The target is a TOBE domain-containing protein.

Target sequence: MRIEVRSVDVGPSPPVVVDSPAGRFGATWRGPAPGVGDVIDVEIDCAPCQWAEVVIGTAAGELPPGSLHGVIERVESDGVAVLRSGPAITLLEMVGPPPDGMLGARVAIPASDIRLFPSNL

Starting minibinder: SPEEEEYELNKEIAILYVGLMAQRFEEFVDKMDGEQRAEAERLMREAAEAMKAKDYARVYELAHQFYNIIRVLRQ

Folding the sequences together gives this model.
């Protein structure tokens, strides 16, 4: 997915805040440190997400920090969900039983340990 | 067309799954026993061949089998 870097903190694998099709979120940057305002194509990875924590709806001001926003486009038998965020999809490893009606729902998925891997700097 | 849209979605998912398989292999390889590692490596190799053949449905099936290994290792 294509992101814009909003902030970069100090440290190795620096903490960043980015804007993306899936929303604004914090992550760890896994590559050469970016500059603020950089627009970069990245691969995204995170810790397994919990179905029980998924919020249905799009009220941006009410969503938890670090949430990924989109439409559940597919739920796989291996526990992977496909989240569609505009032009981008994200594969999320989901834990627990999916609630009824998740397929096609617009959601916010709380995500932790988000890591960004730049594809082409 | 609905058929073209499903093909493009399967292609997008296949590309992302191959990336995840590589990342999960790197993450879990030290926790794999010899059988798990050999199977994971076979699945990754076959997924790469299926990508070259543009057989995205097969990449998808191989990724599902790969994730069965990962699920066990996360316990």
């Amino acid at each position: 997915m294509r992101i814009e870097v909003r902030s970069v903190d100090v440290g190795p694998s620096p903490p960043v805040v980015v804007d993306s099709p899936a929303g604004r979120f914090g992550a760890t940057w896994r590559g050469p440190a970016p500059g603020v305002g950089d627009v970069i194509d990245v691969e995204i990875d995170c810790a397994p997400c919990q179905w029980a924590e998924v919020v249905i709806g799009t009220a941006a001001g009410e969503l938890p920090p670090g949430s990924l926003h989109g439409v559940i486009e597919r739920v796989e038998s291996d526990g992977v969900a496909v989240l569609r965020s505009g032009p981008a999809i994200t594969l999320l490893e989901m834990v627990g039983p999916p609630p009824d009606g998740m397929l096609g729902a617009r959601v916010a998925i709380p995500a932790s340990d988000i890591r960004l891997f730049p594809s082409n700097l | 067309s609905p058929e073209e849209e499903e093909y493009e979605l399967n292609k997008e998912i296949a590309i992302l799954y191959v990336g995840l398989m590589a990342q999960r292999f790197e993450e879990f390889v030290d926790k794999m026993d010899g059988e798990q590692r050999a199977e994971a490596e076979r699945l990754m190799r076959e997924a790469a061949e299926a990508m070259k053949a543009k057989d995205y449905a097969r990449v998808y099936e191989l990724a599902h089998q790969f994730y069965n290994i990962i699920r066990v290792l996360r316990q």

All structures and outcomes here are computer predictions, not measurements.

## Step 1: R74L

The starting design is our first reference. Its Arg74, on helix 3, rests against target Pro48 and forms a salt bridge with target Glu93. With leucine there, the design ranks far worse. Leu74 finds no lasting partner, which suggests that the position needs arginine's charge or reach.

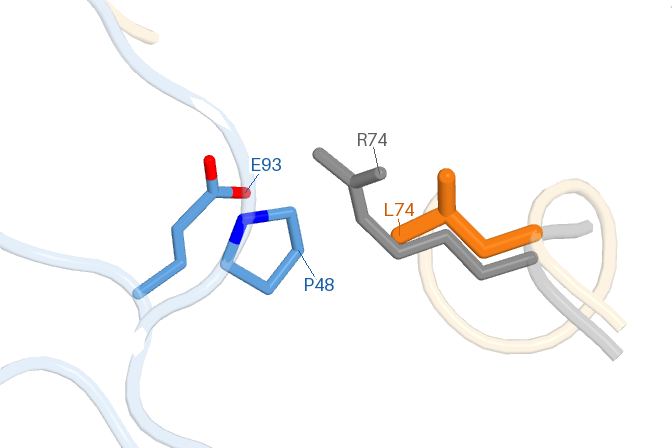
R74L beside target Pro48 and Glu93, with the old side chain in gray, the new one in orange and target residues in blue. In every panel, a dashed line is a polar contact in that particular model; some don't hold up in repeat predictions, and the text doesn't count them.

## Step 2: L20K

On binder helix 1, Leu20 lies against target Leu91. Changing it to lysine is predicted to improve binding, and this variant becomes the reference. Lys20 forms a salt bridge with target Asp45 and hydrogen bonds to the backbone of target Ile44 and Leu91. Its amino group probably satisfies oxygen atoms that leucine cannot.

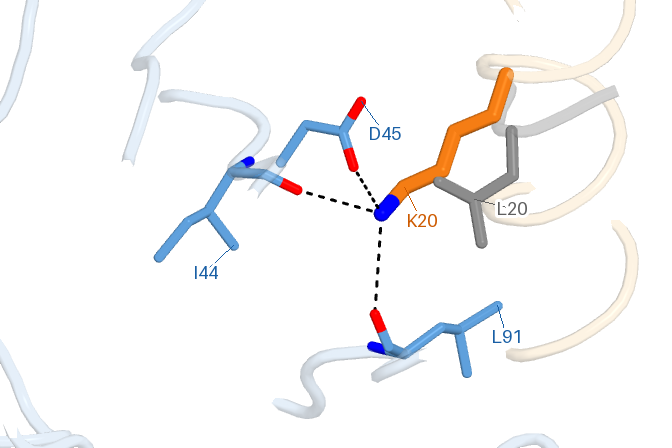
L20K with target Ile44, Asp45 and Leu91.

## Step 3: H64S

Serine replaces the binder's His64, a helix 3 residue that hydrogen bonds to target Glu76 and touches Asp78. Computed binding goes down. Ser64 keeps the Asp78 contact but loses Glu76, probably because it is too short to span the gap.

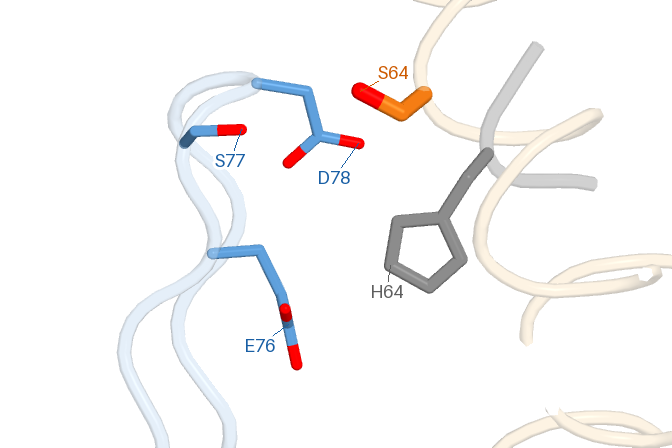
H64S near target Glu76, Ser77 and Asp78.

## Step 4: L16F

Leu16, on binder helix 1, nestles against the target's hydrophobic strand residues Ile89 and Leu91. The phenylalanine variant ranks far worse and cannot be placed reliably on the target. Both side chains are hydrophobic, so the likely problem is fitting a larger, rigid ring into this spot.

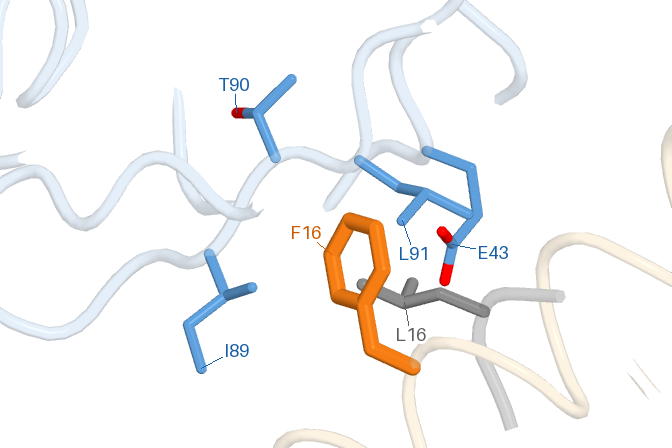
L16F with target Glu43, Ile89, Thr90 and Leu91.

## Step 5: Q23R

Gln23, on binder helix 1, only grazes target Asp45, Arg115 and Phe117. Arginine leaves computed binding about level and is not kept. Arg23 forms salt bridges with target Glu43 and Asp45 and leans on Phe117. Meanwhile, binder Glu12 loses its salt bridge to target Arg84, and binder Lys20 its hydrogen bond to target Ile44, so gains and losses may cancel.

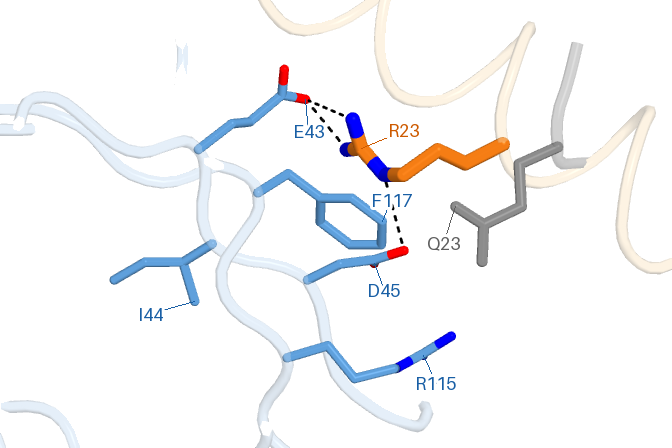
Q23R among target Glu43, Asp45, Arg115 and Phe117.

## Step 6: Y17E

The binder's Tyr17, on helix 1, hydrogen bonds to target Asp78 and covers Val80 and Leu91. Glutamate here is predicted to impair binding severely, and the arrangement of the complex becomes uncertain. A plausible cause is a negative charge placed over hydrophobic residues and close to the acidic Asp78.

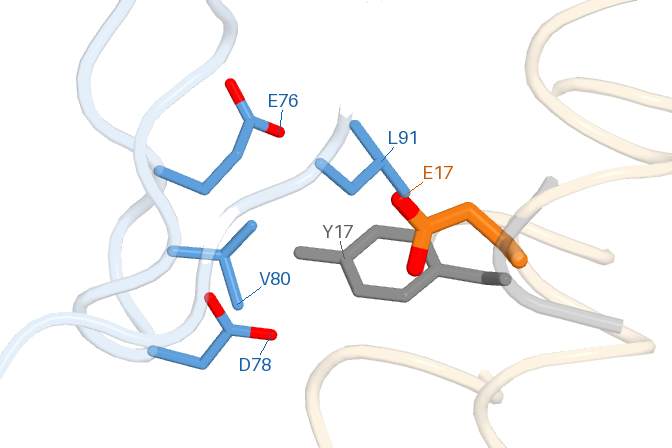
Y17E overlaid on the reference's pose, with target Glu76, Asp78, Val80 and Leu91.

## Step 7: H64N and Y67M

This step pairs mutations on binder helix 3. His64, which contacts target Glu76 and Asp78, becomes asparagine, while Tyr67, which also touches Asp78, becomes methionine. Computed binding drops sharply. Asn64 merely brushes Asp78, and Met67 has no stable contact. The helix seems to lose its hold on this target loop, though neither mutation can be blamed alone.

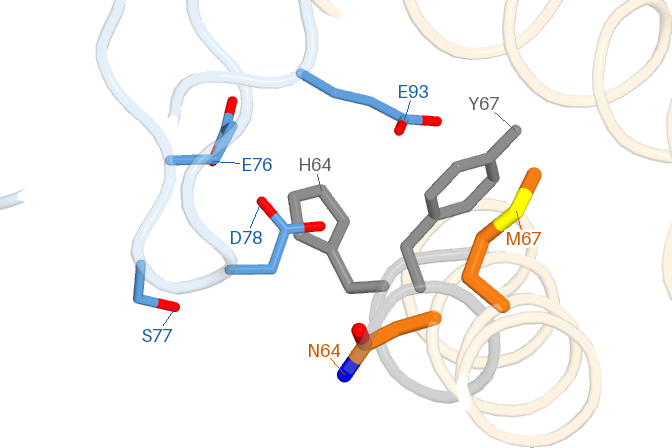
H64N and Y67M with target Glu76, Ser77, Asp78 and Glu93.

## Step 8: R74L alongside Lys20

Binder Arg74 still contacts target Pro48 and Glu93 in the reference carrying Lys20. Swapping it for leucine again ranks far worse. Leu74 stays disengaged, and a new salt bridge between binder Glu6 and the target's own Arg74 does not compensate. The pairing with Glu93 appears to matter in both backgrounds.

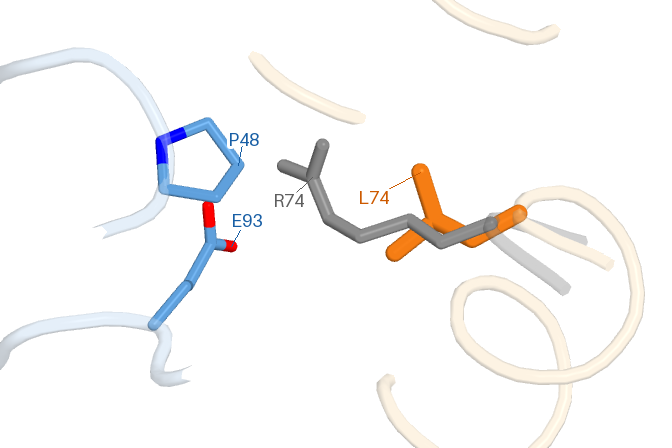
R74L next to target Pro48 and Glu93.

## Step 9: N10D

Asn10, on binder helix 1, hydrogen bonds to target Arg74. With aspartate, computed binding falls steeply, even though Asp10 forms a salt bridge with that arginine. Nearby, binder Leu9 loses target Glu73 and binder Ile13 loses target Leu91. The added charge may be unwelcome near the target's acidic Glu73 and Glu76: a salt bridge need not beat a neutral hydrogen bond.

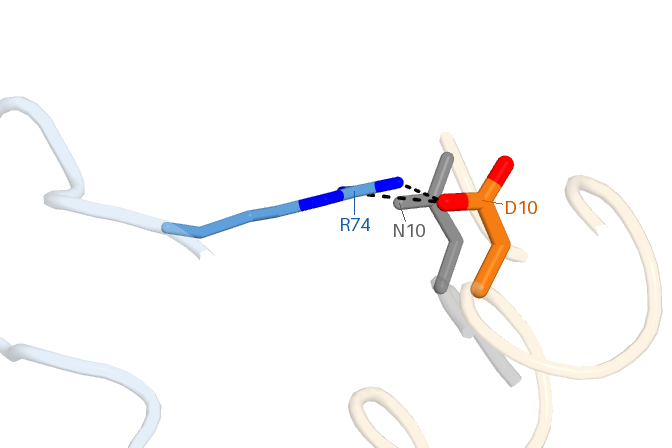
N10D with target Arg74.

## Step 10: K20R

Arginine replaces binder Lys20, which engages target Asp45 and the backbone of Ile44 and Leu91. The variant ranks far worse. Arg20 makes the same contacts, so they do not explain the result. Perhaps its broader tip fits less comfortably than lysine's compact one.

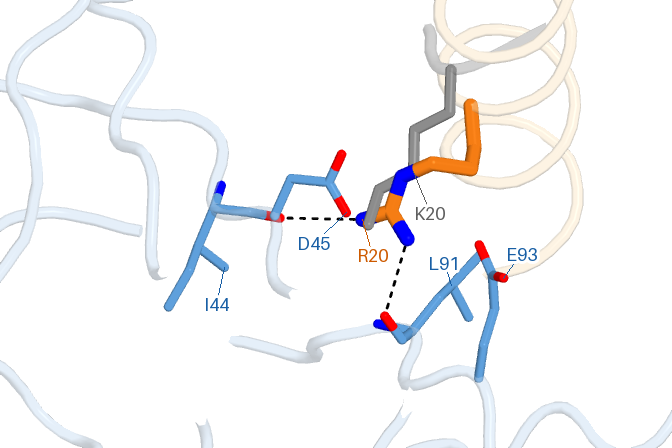
K20R among target Ile44, Asp45, Leu91 and Glu93.

## Step 11: Q23R and R71N

Binder Gln23, lightly touching target Asp45, Arg115 and Phe117, becomes arginine. On helix 3, binder Arg71, which rests on target Asp78, becomes asparagine. The pair ranks better, and both mutations enter the reference.

Arg23 again forms salt bridges with target Glu43 and Asp45, while Asn71 hydrogen bonds to the Asp78 backbone. Since Q23R alone makes little difference, R71N seems to contribute, either by itself or in concert with Arg23.

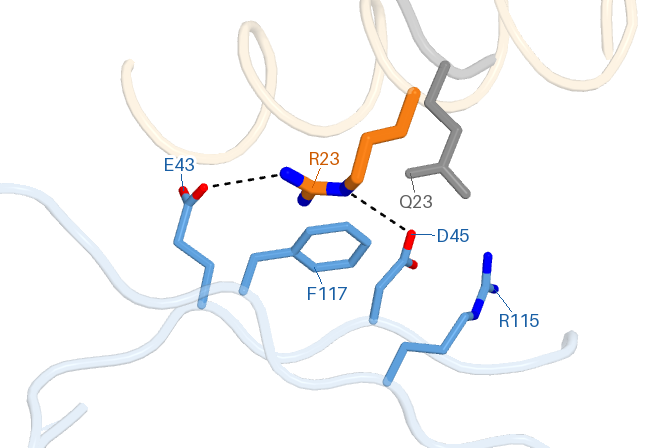
Q23R with target Glu43, Asp45, Arg115 and Phe117.

## Step 12: Y17A

Alanine removes the ring of binder Tyr17, which contacts target Asp78, Val80 and Leu91. The ranking hardly moves, and the reference keeps tyrosine. Ala17 only skims Leu91, but new links from binder Lys20 to target Glu93 and binder His64 to target Asp78 may compensate. This suggests that Y17E suffers more from its charge than from the missing ring.

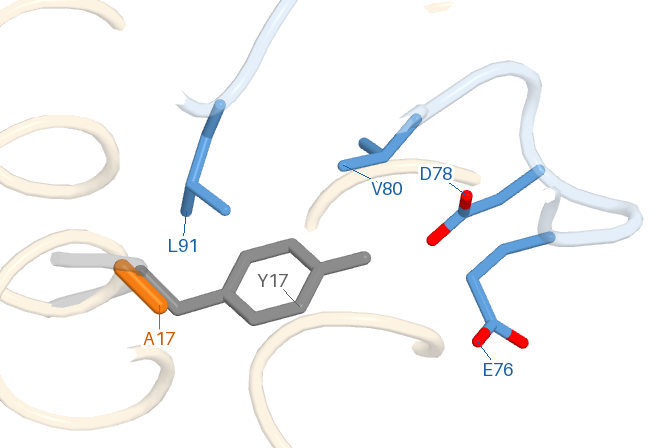
Y17A near target Glu76, Asp78, Val80 and Leu91.

## Step 13: V72A

Val72, on binder helix 3, has no persistent contact with the target. Trimming it to alanine leaves computed binding essentially unchanged, so valine stays. Ala72 is equally uninvolved, as expected for a position outside the interface.

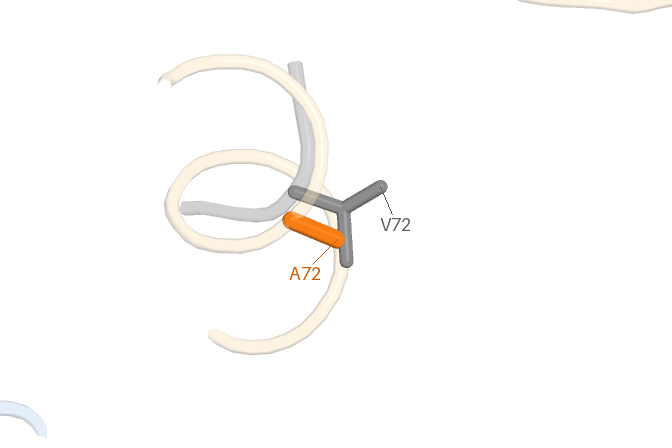
V72A, with no target residue close enough to draw.

## Step 14: H64Q

In the current reference, binder His64 lies against target Asp78. Glutamine ranks about the same and is not carried forward. Gln64 preserves that contact, probably because it resembles histidine in reach and polarity more closely than serine does.

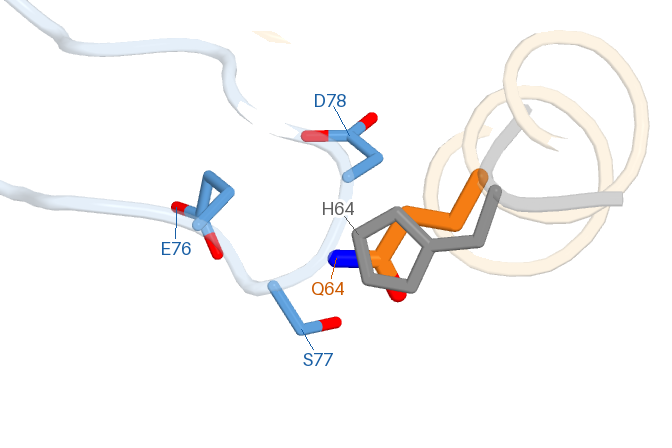
H64Q beside target Glu76, Ser77 and Asp78.

## Step 15: Y17L and H64S

Leucine replaces binder Tyr17, which contacts target Asp78, Val80 and Leu91, and serine replaces binder His64, another neighbor of Asp78. Together they are predicted to impair binding. Leu17 retains the hydrophobic contacts but loses Asp78, which Ser64 still touches. The earlier single mutations make serine the likelier cause, although this step does not separate the two.

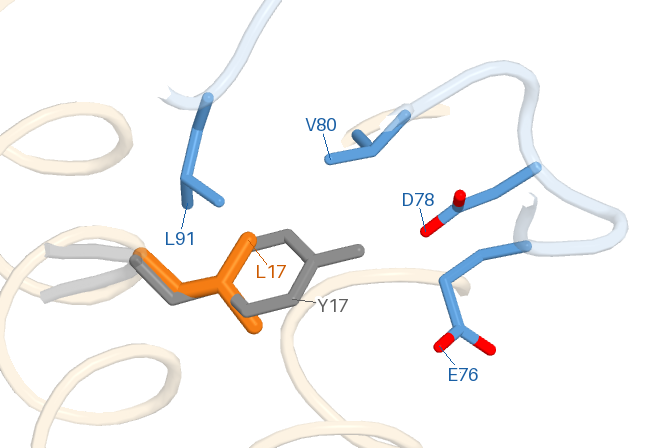
Y17L with target Glu76, Asp78, Val80 and Leu91.

## Step 16: Y60I

Tyr60, on binder helix 3, hydrogen bonds to target Arg74. With isoleucine, computed binding goes up, and the mutation is kept. Ile60 makes only glancing contact with target Arg74 and Glu76, but binder His64 now rests on Glu76 and hydrogen bonds to target Ser77. The benefit may be indirect, with the smaller side chain letting His64 settle against the target.

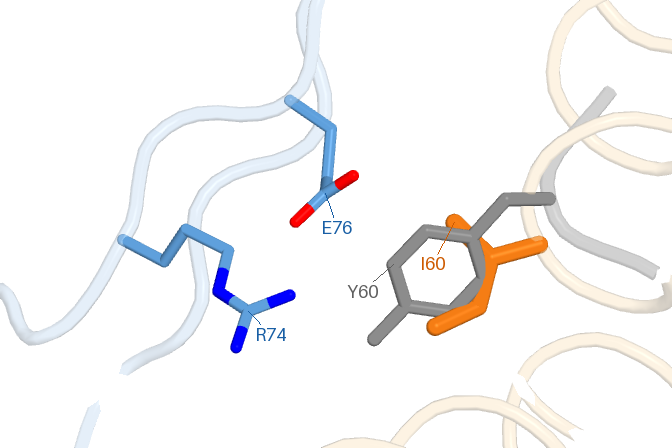
Y60I near target Arg74 and Glu76.

## What this target wants

The best design in the series carries L20K, Q23R, Y60I and R71N. It ranks far better than the start, and its interface is predicted with confidence.

Final sequence: SPEEEEYELNKEIAILYVGKMARRFEEFVDKMDGEQRAEAERLMREAAEAMKAKDYARVIELAHQFYNIINVLRQ

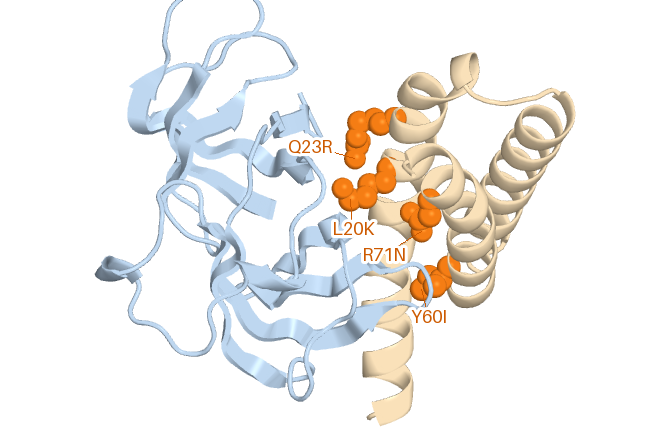
The final complex, with the target in pale blue, the binder in pale orange and side chains that differ from the start as orange spheres.

On binder helix 1, the predictions favor a hydrophobic center with polar flanks. Ile13 and Leu16 cover target Ile89 and Leu91, with leucine much preferred to phenylalanine at 16. Position 17 accepts tyrosine or alanine, but not glutamate. On one flank, neutral Asn10 suits target Arg74 better than aspartate does. On the other, lysine at 20 outranks both leucine and arginine as a partner for target Asp45 and the nearby backbone, while binder Arg23 and Arg24 also meet the target's acidic residues.

On binder helix 3, the predictions favor Arg74 paired with target Glu93, and a polar residue with enough reach at 64, such as histidine or glutamine. Isoleucine is preferred to tyrosine at 60, and Asn71 is favored in combination with Arg23.

The changes to avoid are extra bulk at binder position 16, negative charge at 10 or 17, serine at 64 and leucine at 74. A new salt bridge or a conservative swap is no guarantee of better predicted binding.